# Nanobody design against a molybdopterin synthase sulfur carrier subunit

The binder covers an exposed strand, a neighboring helix and part of the N-terminal region of the molybdopterin synthase sulfur carrier subunit from Nesterenkonia. It is a 126-residue nanobody, numbered sequentially rather than by an antibody scheme. Every complex here is a model, and every binding outcome is a prediction drawn from those models.

Target sequence: MSEHETRAVTVRLYAAAAEAAGTHELTVAVDQHPLPLTQLLEELSGRSRELARVCGQSSCLVNGTRTRAEAGTVRPGDIVDVLPPFAGG

Starting nanobody: EVQLLESGGGLVQAGDSLRLSCAASGRTSSNYAMGWFRQAPGKEREFVAAIGLIGDSTYYADSVKGRFTISRDNAKNTVYLQMNSLKPEDTAIYYCAADRFEFDGGGYSESLFLYWGQGTQVTVSS

Structure prediction before any mutation:
């Protein structure tokens, strides 16, 4: 395990989110913890218009637990899954 | 938001060494993937080196491997590019770049970096 895993959050991207980002996985370092999940999603959304659209329609898991963006936080070592809607999305 | 300021460029002779610095302000450099790109006259900007978020993950273009070293000093919010055994073909404007996210394998494409410095000129005479 590298020091990156103890100071960073891993984001897994699925379906349209992975397509928009060009990857299925990325890492972000956290300055403060816990980091609001909304802030993480806003930073991800700022990368492109398409990623903003997909993230705005996606649900999230934090360490496997469904978590509402406005209520969630993440800490170093956490894994966030970004799950776009599968039908009609 | 992060602002990047490069320094350390100049005129040197082939075989010399030079160290570029990129000072980050606004947020700590350890929270950004950082990279160096360069653009020679009449050519497209090309990747030189990158260092990942917090830690030692480094990546290099084949043309500079073994000669250039990227490093980070988190206490100073500064990333360095140590350039050894410089060649005339290393002549370029060198740009520092940063991004909030580290993608799998690091940042090799300029399109993956959202923040850029204004550049510093390196000229290597034969």
């Amino acid at each position: 395990m590298s020091e990156h895993e103890t100071r960073a959050v891993t984001v897994r991207l699925y379906a349209a989110a992975a397509e928009a980002a060009g990857t299925h996985e990325l890492t972000v370092a956290v300055d403060q913890h816990p980091l609001p999940l909304t802030q993480l999603l806003e930073e991800l959304s700022g990368r492109s218009r398409e990623l903003a659209r997909v993230c705005g329609q996606s649900s999230c898991l934090v360490n496997g637990t469904r978590t509402r963006a406005e209520a969630g936080t993440v800490r170093p070592g956490d894994i966030v899954d970004v799950l776009p809607p599968f039908a009609g999305g | 938001e992060v602002q990047l300021l490069e320094s350390g460029g100049g005129l040197v002779q082939a075989g010399d060494s030079l160290r570029l610095s990129c000072a980050a302000s606004g947020r700590t450099s350890s929270n950004y993937a950082m990279g160096w790109f360069r653009q020679a006259p009449g050519k497209e900007r090309e990747f030189v080196a990158a260092i990942g978020l917090i830690g030692d993950s480094t990546y290099y273009a084949d043309s500079v491997k073994g000669r250039f070293t990227i490093s980070r000093d988190n206490a100073k919010n500064t990333v360095y590019l140590q350039m050894n055994s410089l060649k005339p073909e290393d002549t370029a404007i060198y740009y520092c770049a940063a991004d909030r996210f580290e993608f799998d394998g690091g940042g090799y494409s300029e399109s993956l970096f959202l923040y850029w410095g204004q550049g510093t000129q390196v000229t290597v005479s034969s």

At the start, CDR1 sits by target D31, CDR2 meets the strand and N-terminal region, and CDR3 bridges strand and helix. Each variant is compared with the parent sequence, the best design up to that point. All changes are in the binder.

## 1. L53S/G55D/S109T/L112S

L53 in CDR2 lies against target T27, V28 and A29, and L112 in CDR3 makes a backbone hydrogen bond to target R47. G55 and S109 have no lasting contacts. Computed binding goes up, and this variant becomes the parent sequence.

The backbone of S53 hydrogen-bonds to target R7, and I54 gains contact with target T27. D55 and S112 only graze the target, while T109 stays clear. A smaller residue at 53 may let CDR2 settle differently, though no change is tested alone.

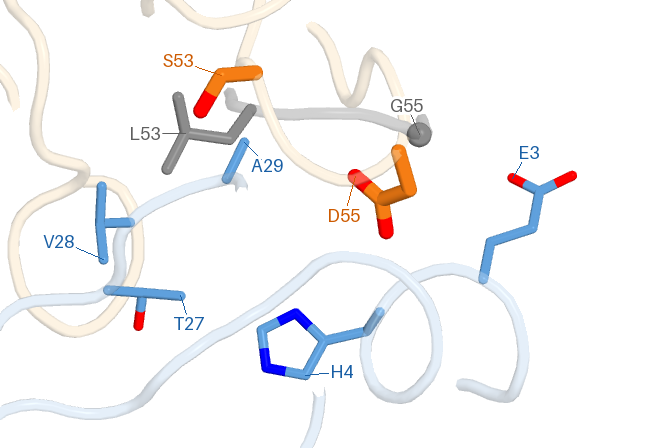
L53S and G55D near target E3 and T27–A29, with old side chains gray, new ones orange and target residues blue. Dashes in these pictures mark polar contacts in a single prediction; a bond that most other predictions lack is treated as absent in the text.

## 2. I54V/F103N

I54 in CDR2 touches target H4, A8, T27 and A29, while F103 in CDR3 rests on target T23, L26 and R47. Computed binding holds about level, so the parent stays.

V54 keeps the contacts with A8 and A29, and N103 only brushes L26 and R47. Neither the extra carbon of isoleucine nor the aromatic ring seems essential here.

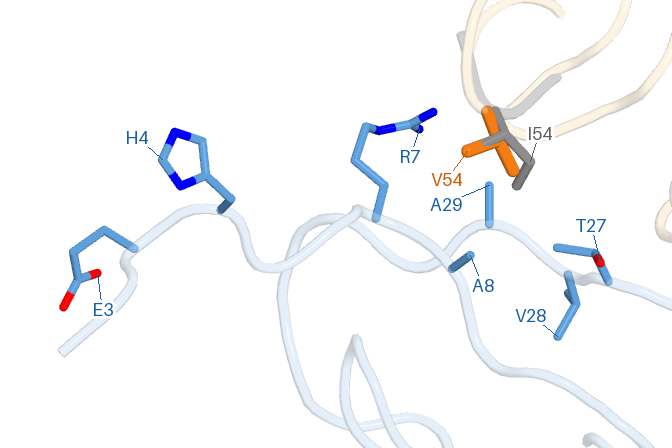
I54V among target H4, A8, T27 and A29.

## 3. S53Q/R100I

S53 has its backbone bond to target R7. R100 in CDR3 lies along target V28, hydrogen-bonds to the backbone of target A29 and forms a salt bridge with target E43. The pair is predicted to weaken binding sharply and is dropped.

The variant cannot be placed reliably on the target. Isoleucine lacks both the reach and the charge of arginine, a plausible cause, although S53Q may contribute.

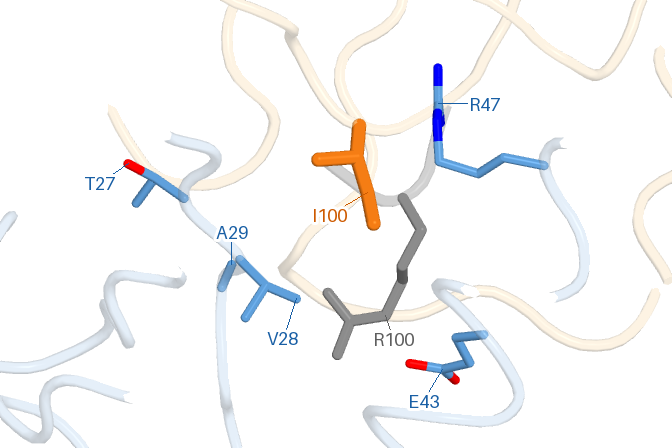
R100I near target V28, A29 and E43, with the variant overlaid on the earlier design's pose.

## 4. F101R/L114V

F101 in CDR3 nestles between strand and helix, among target L26, V28, L40, E43, L44 and R47. L114 skims target G46 and R47. Computed binding falls steeply, and the parent is kept.

No dependable pose emerges. The likelier culprit is F101R, which would put a positive charge into a largely hydrophobic pocket bordered by another arginine.

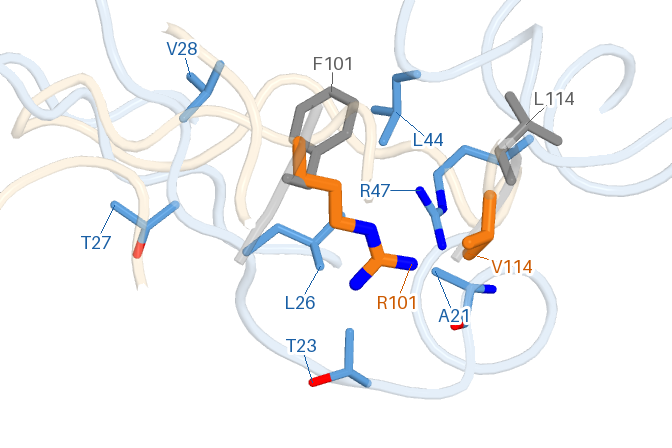
F101R and L114V near target L26, V28, L44 and R47, superimposed on the earlier design's pose.

## 5. N31S/R100F

N31 in CDR1 hydrogen-bonds to target R7 and touches target D31, while R100 links target A29 and E43. Predicted binding is essentially unchanged, and neither change is kept.

S31 retains the R7 bond, and F100 lies against target V28, L35 and E43. New hydrogen bonds join binder S29, S30 and I54 to target Q39, A29 and R7, respectively. Together with the ring's packing, these may offset the lost salt bridge.

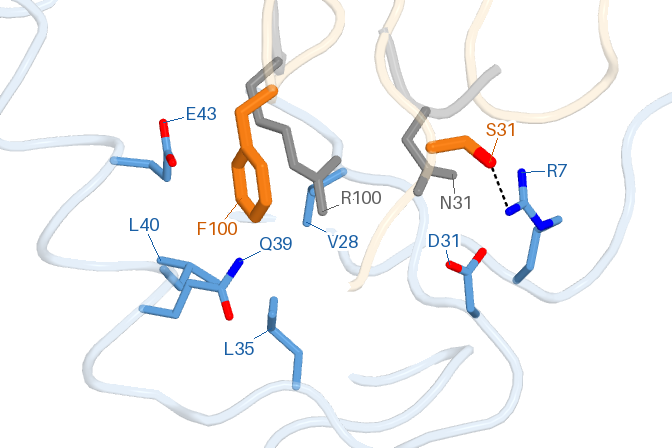
R100F and N31S with target R7, V28, D31, L35 and E43.

## 6. R27H/I54L/R100S/D104W

R27 in CDR1 grazes target Q39, I54 covers target A8 and A29, and R100 pairs with target E43. D104 in CDR3 sits near the like charge of target E25. Computed binding drops heavily, so the parent stands.

The model finds no convincing placement. Serine offers neither arginine's charge nor phenylalanine's surface at 100, but any of the four changes could matter.

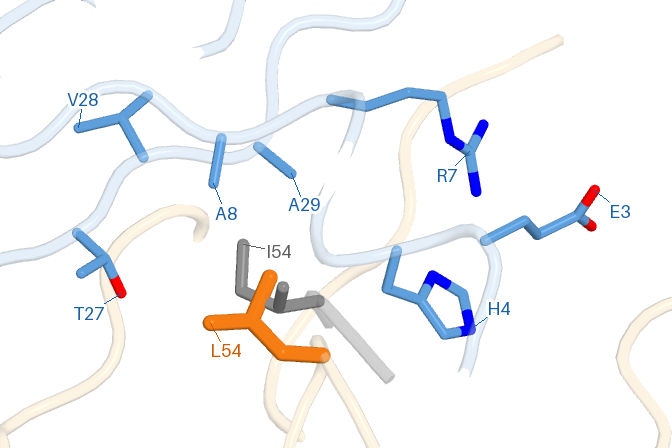
I54L near target H4, A8, T27 and A29.

## 7. D104P/G105S

D104 faces negatively charged target E25, and its neighbor G105 makes no regular contact. These changes are predicted to strengthen binding, and both carry forward.

P104 rests against E25, while S105 has no persistent partner. Proline removes the charge repulsion and restricts the backbone, and losing glycine may stiffen CDR3 further.

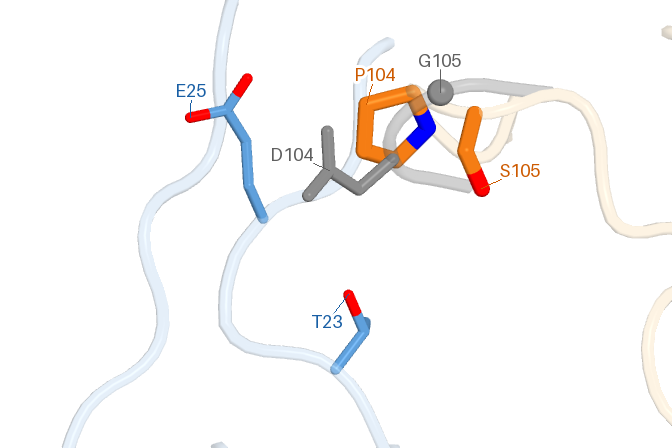
D104P and G105S beside target T23 and E25.

## 8. A33V/F103I

A33 in CDR1 stays off the target, whereas F103 spans target T23, L26 and R47. Computed binding goes up, giving a new parent sequence.

I103 keeps only the T23 contact, but P104 now reaches target L26. The smaller, branched side chain may let the loop sit closer. V33 remains away from the target, so any contribution from it is probably indirect.

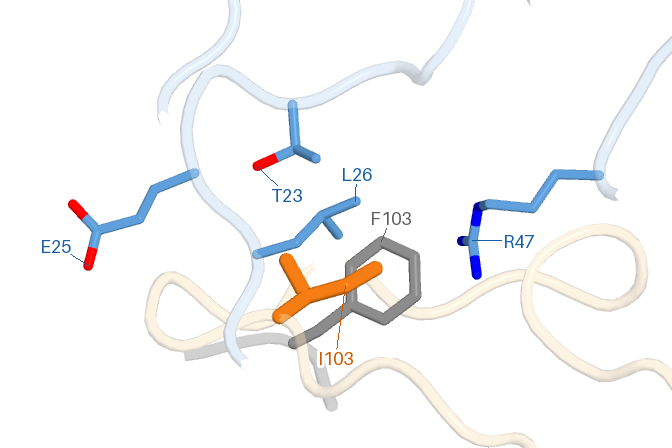
F103I with target T23, E25, L26 and R47.

## 9. I54L/P104L

I54 contacts target H4, A8 and A29, and P104 leans on target E25 and L26. The prediction is for much weaker binding, and the variant is set aside.

L54 touches target R7, A8, T27 and A29, but L104 only skims target E25 and T27. Leucine may fail to hold CDR3 against the strand as proline does. Its different branching may also matter at 54.

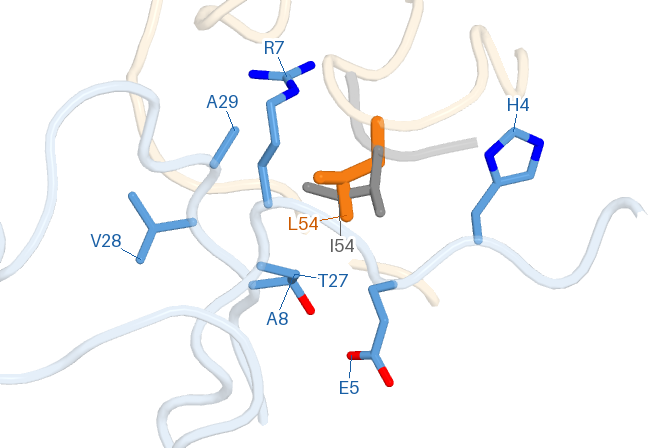
I54L surrounded by target R7, A8, T27 and A29.

## 10. I54K/I103L

I54 sits over target H4, A8 and A29, and I103 meets target T23. Computed binding goes far down, leaving the parent in place.

K54 retains only A8, and L103 shifts to target L26. Although N31 gains contact with target D31, S53 loses its bond to target R7 and P104 leaves L26. Lysine probably suits the small nonpolar patch poorly, especially with positive R7 nearby.

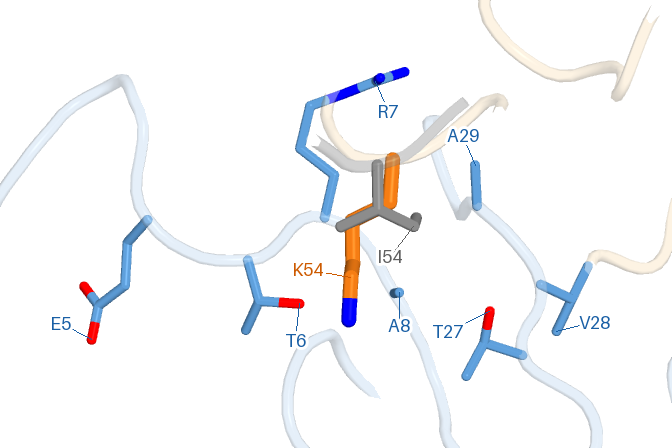
I54K near target R7, A8 and A29.

## 11. D55F/R100G

D55 in CDR2 has no regular partner, while R100 bonds to target A29 and E43. A large loss of binding is predicted, and the parent is retained.

The modeled placement is unreliable. Glycine removes the side chain at 100 and loosens the backbone beside F101, which could explain the loss, though D55F is not tested separately.

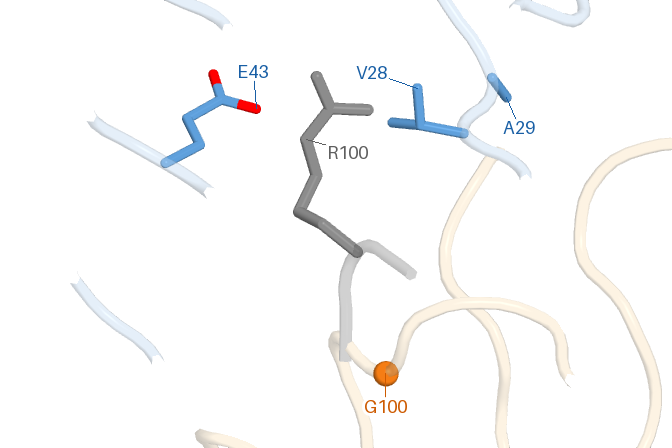
R100G by target V28, A29 and E43, shown on the earlier design's pose.

## 12. I54R/I103N

I54 covers target H4, A8 and A29, and I103 touches target T23. Computed binding declines severely, so both changes are discarded.

R54 contacts only target R7, whose hydrogen bonds to N31 and S53 disappear. N103 touches target T23 and L26, but P104 loses L26. Since asparagine at 103 is tolerated in variant 2, suspicion falls on placing one arginine against another.

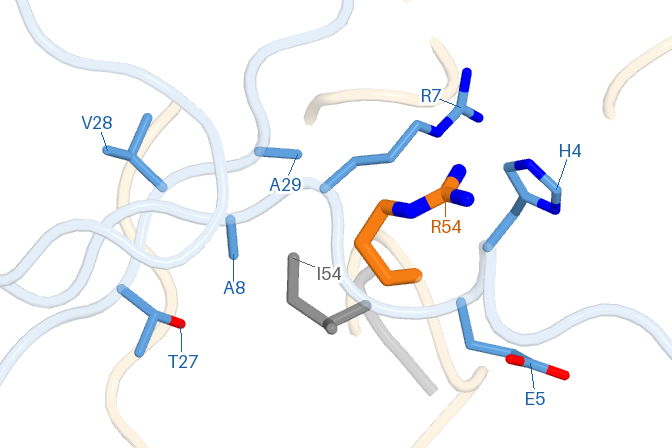
I54R alongside target R7, A8 and A29.

## 13. S30Q/S53Q

S30 in CDR1 brushes target R7, and S53 bonds to it through the backbone. Computed binding hardly moves, and the parent stays.

Both glutamines make backbone hydrogen bonds to R7. Q53 also bonds to the backbone of target T27 and touches target A29, without a net predicted benefit. Its acceptance here points toward R100I as the problem in variant 3.

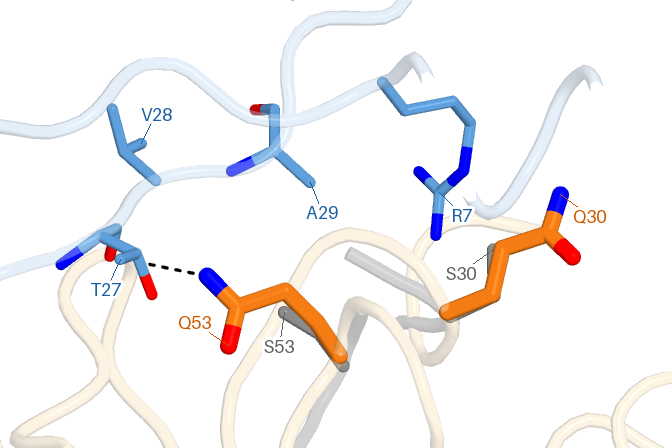
S53Q and S30Q with target R7, T27, V28 and A29.

## 14. I54L/P104D

I54 lies on target H4, A8 and A29, and P104 on target E25 and L26. This combination is predicted to weaken binding greatly and is not adopted.

L54 again touches target R7, A8, T27 and A29. D104 makes no lasting contact, and I103 loses target T23. New contacts from Y32 to target E43 and from R100 to target L35 do not compensate. Restoring an acid near E25 may push the loop away, though I54L could share the blame.

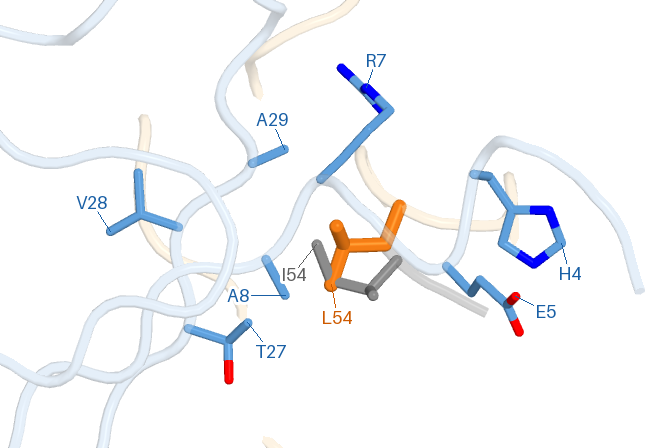
I54L beside target H4, R7, A8, T27 and A29.

## 15. F101V/P104L

F101 fills the pocket around target L26, V28, L40 and L44, and P104 adjoins target E25 and L26. Computed binding plunges, and the parent remains.

No trustworthy pose is found. Valine is hydrophobic but probably too short to fill the pocket, and the proline is lost at the same time.

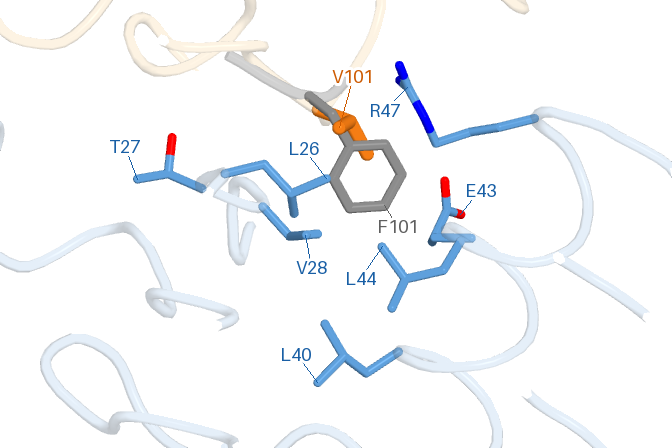
F101V among target L26, V28, L40 and L44.

## 16. R100Y/S112E

R100 bonds to target A29 and E43, while S112 lightly touches target R47. Predicted binding is far weaker, so the variant is dropped.

Y100 lies against target V28 and E43, and E112 finds no partner. Binder R27 takes over the E43 salt bridge, and I54 and E102 gain backbone bonds, but I103 loses target T23 and P104 loses target L26. That slippage may matter, yet the contacts do not clearly explain why phenylalanine fares better in variant 5.

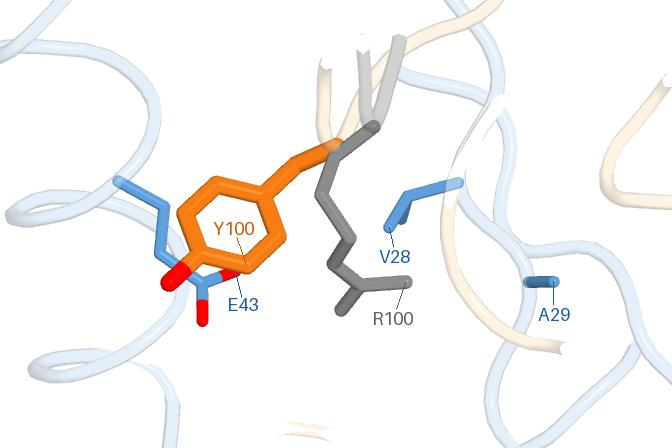
R100Y next to target V28, A29 and E43.

## 17. I54P/P104T

I54 meets target H4, A8 and A29, and P104 meets target E25 and L26. Computed binding goes down by a wide margin, and neither change carries forward.

P54 touches only target R7, which loses its bonds to N31 and S53. T104 hydrogen-bonds to E25 but gives up L26. Proline may distort CDR2, while its removal may relax CDR3.

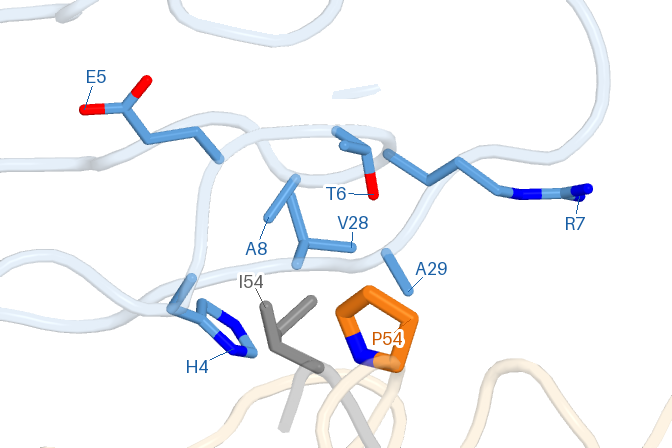
I54P near target R7, A8 and A29.

## 18. S30Y/S57R

S30 just reaches target R7, and S57 in CDR2 stays clear of the target. The pair is predicted to strengthen binding and becomes the parent sequence.

Y30 lies against target R7 and D31, while R57 makes no lasting contact. An aromatic ring is a good partner for arginine's flat, charged end, so tyrosine is the likelier contributor, though it is not tested alone.

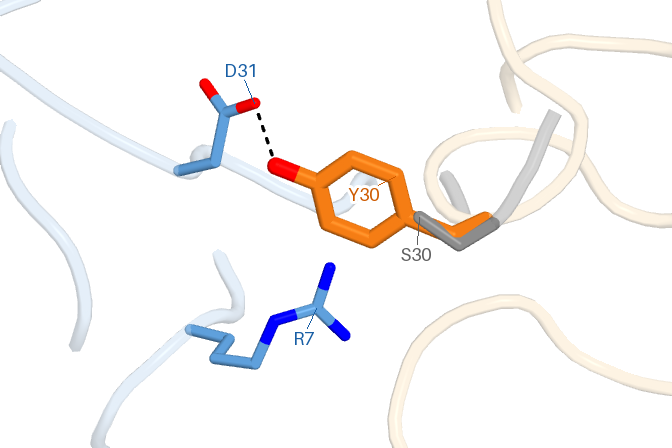
S30Y with target R7 and D31.

## 19. I103L/S105T

I103 rests on target T23, which S105 also grazes. Computed binding goes down, and the parent is kept.

L103 still touches T23, while T105 loses its faint contact. So small a difference explains little, although altered branching may affect the loop's shape.

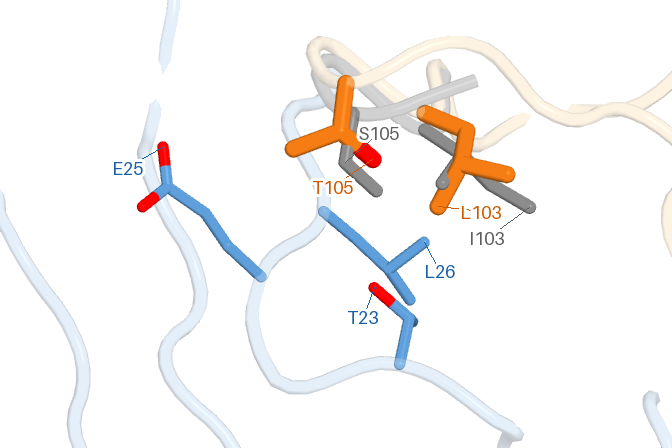
I103L and S105T near target T23, E25 and L26.

## The final design

Variant 18 is the best overall, with a confidently modeled interface and much stronger predicted binding than the start. It carries S30Y/A33V/L53S/G55D/S57R/F103I/D104P/G105S/S109T/L112S.

Final nanobody: EVQLLESGGGLVQAGDSLRLSCAASGRTSYNYVMGWFRQAPGKEREFVAAIGSIDDRTYYADSVKGRFTISRDNAKNTVYLQMNSLKPEDTAIYYCAADRFEIPSGGYTESSFLYWGQGTQVTVSS

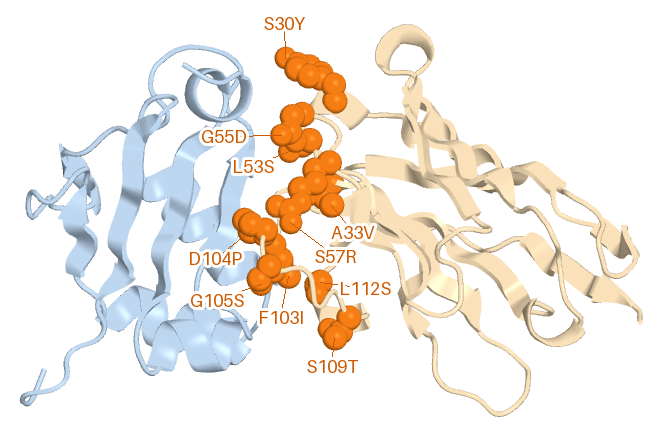
The final complex, with the target pale blue, the binder pale orange and side chains that differ from the start as orange spheres.

## What the predictions favor

The predictions favor a large hydrophobic ring at binder 101, filling the pocket lined by target L26, V28, L40 and L44. Around it, D99 pairs with target R47, R100 bonds to target E43 and A29, and E102 makes a backbone bond to target T27. Arginine is the safest choice at 100, with only phenylalanine tolerated as a replacement. Further along CDR3, isoleucine at 103 and proline at 104 suit target T23, E25 and L26.

In CDR2, position 54 favors a compact, beta-branched hydrophobic residue over target A8 and A29. Position 53 accepts serine or glutamine, bonding to target R7 through its backbone. In CDR1, an aromatic ring at 30 and a hydrogen-bonding side chain at 31 suit target R7 and D31.

Although these changes are all tested in combination, the predictions argue against a small or charged residue at 101, a small or aliphatic one at 100, and leucine at 103. They also disfavor leucine, proline or a positive charge at 54, and replacing the proline at 104, including with an acid facing target E25.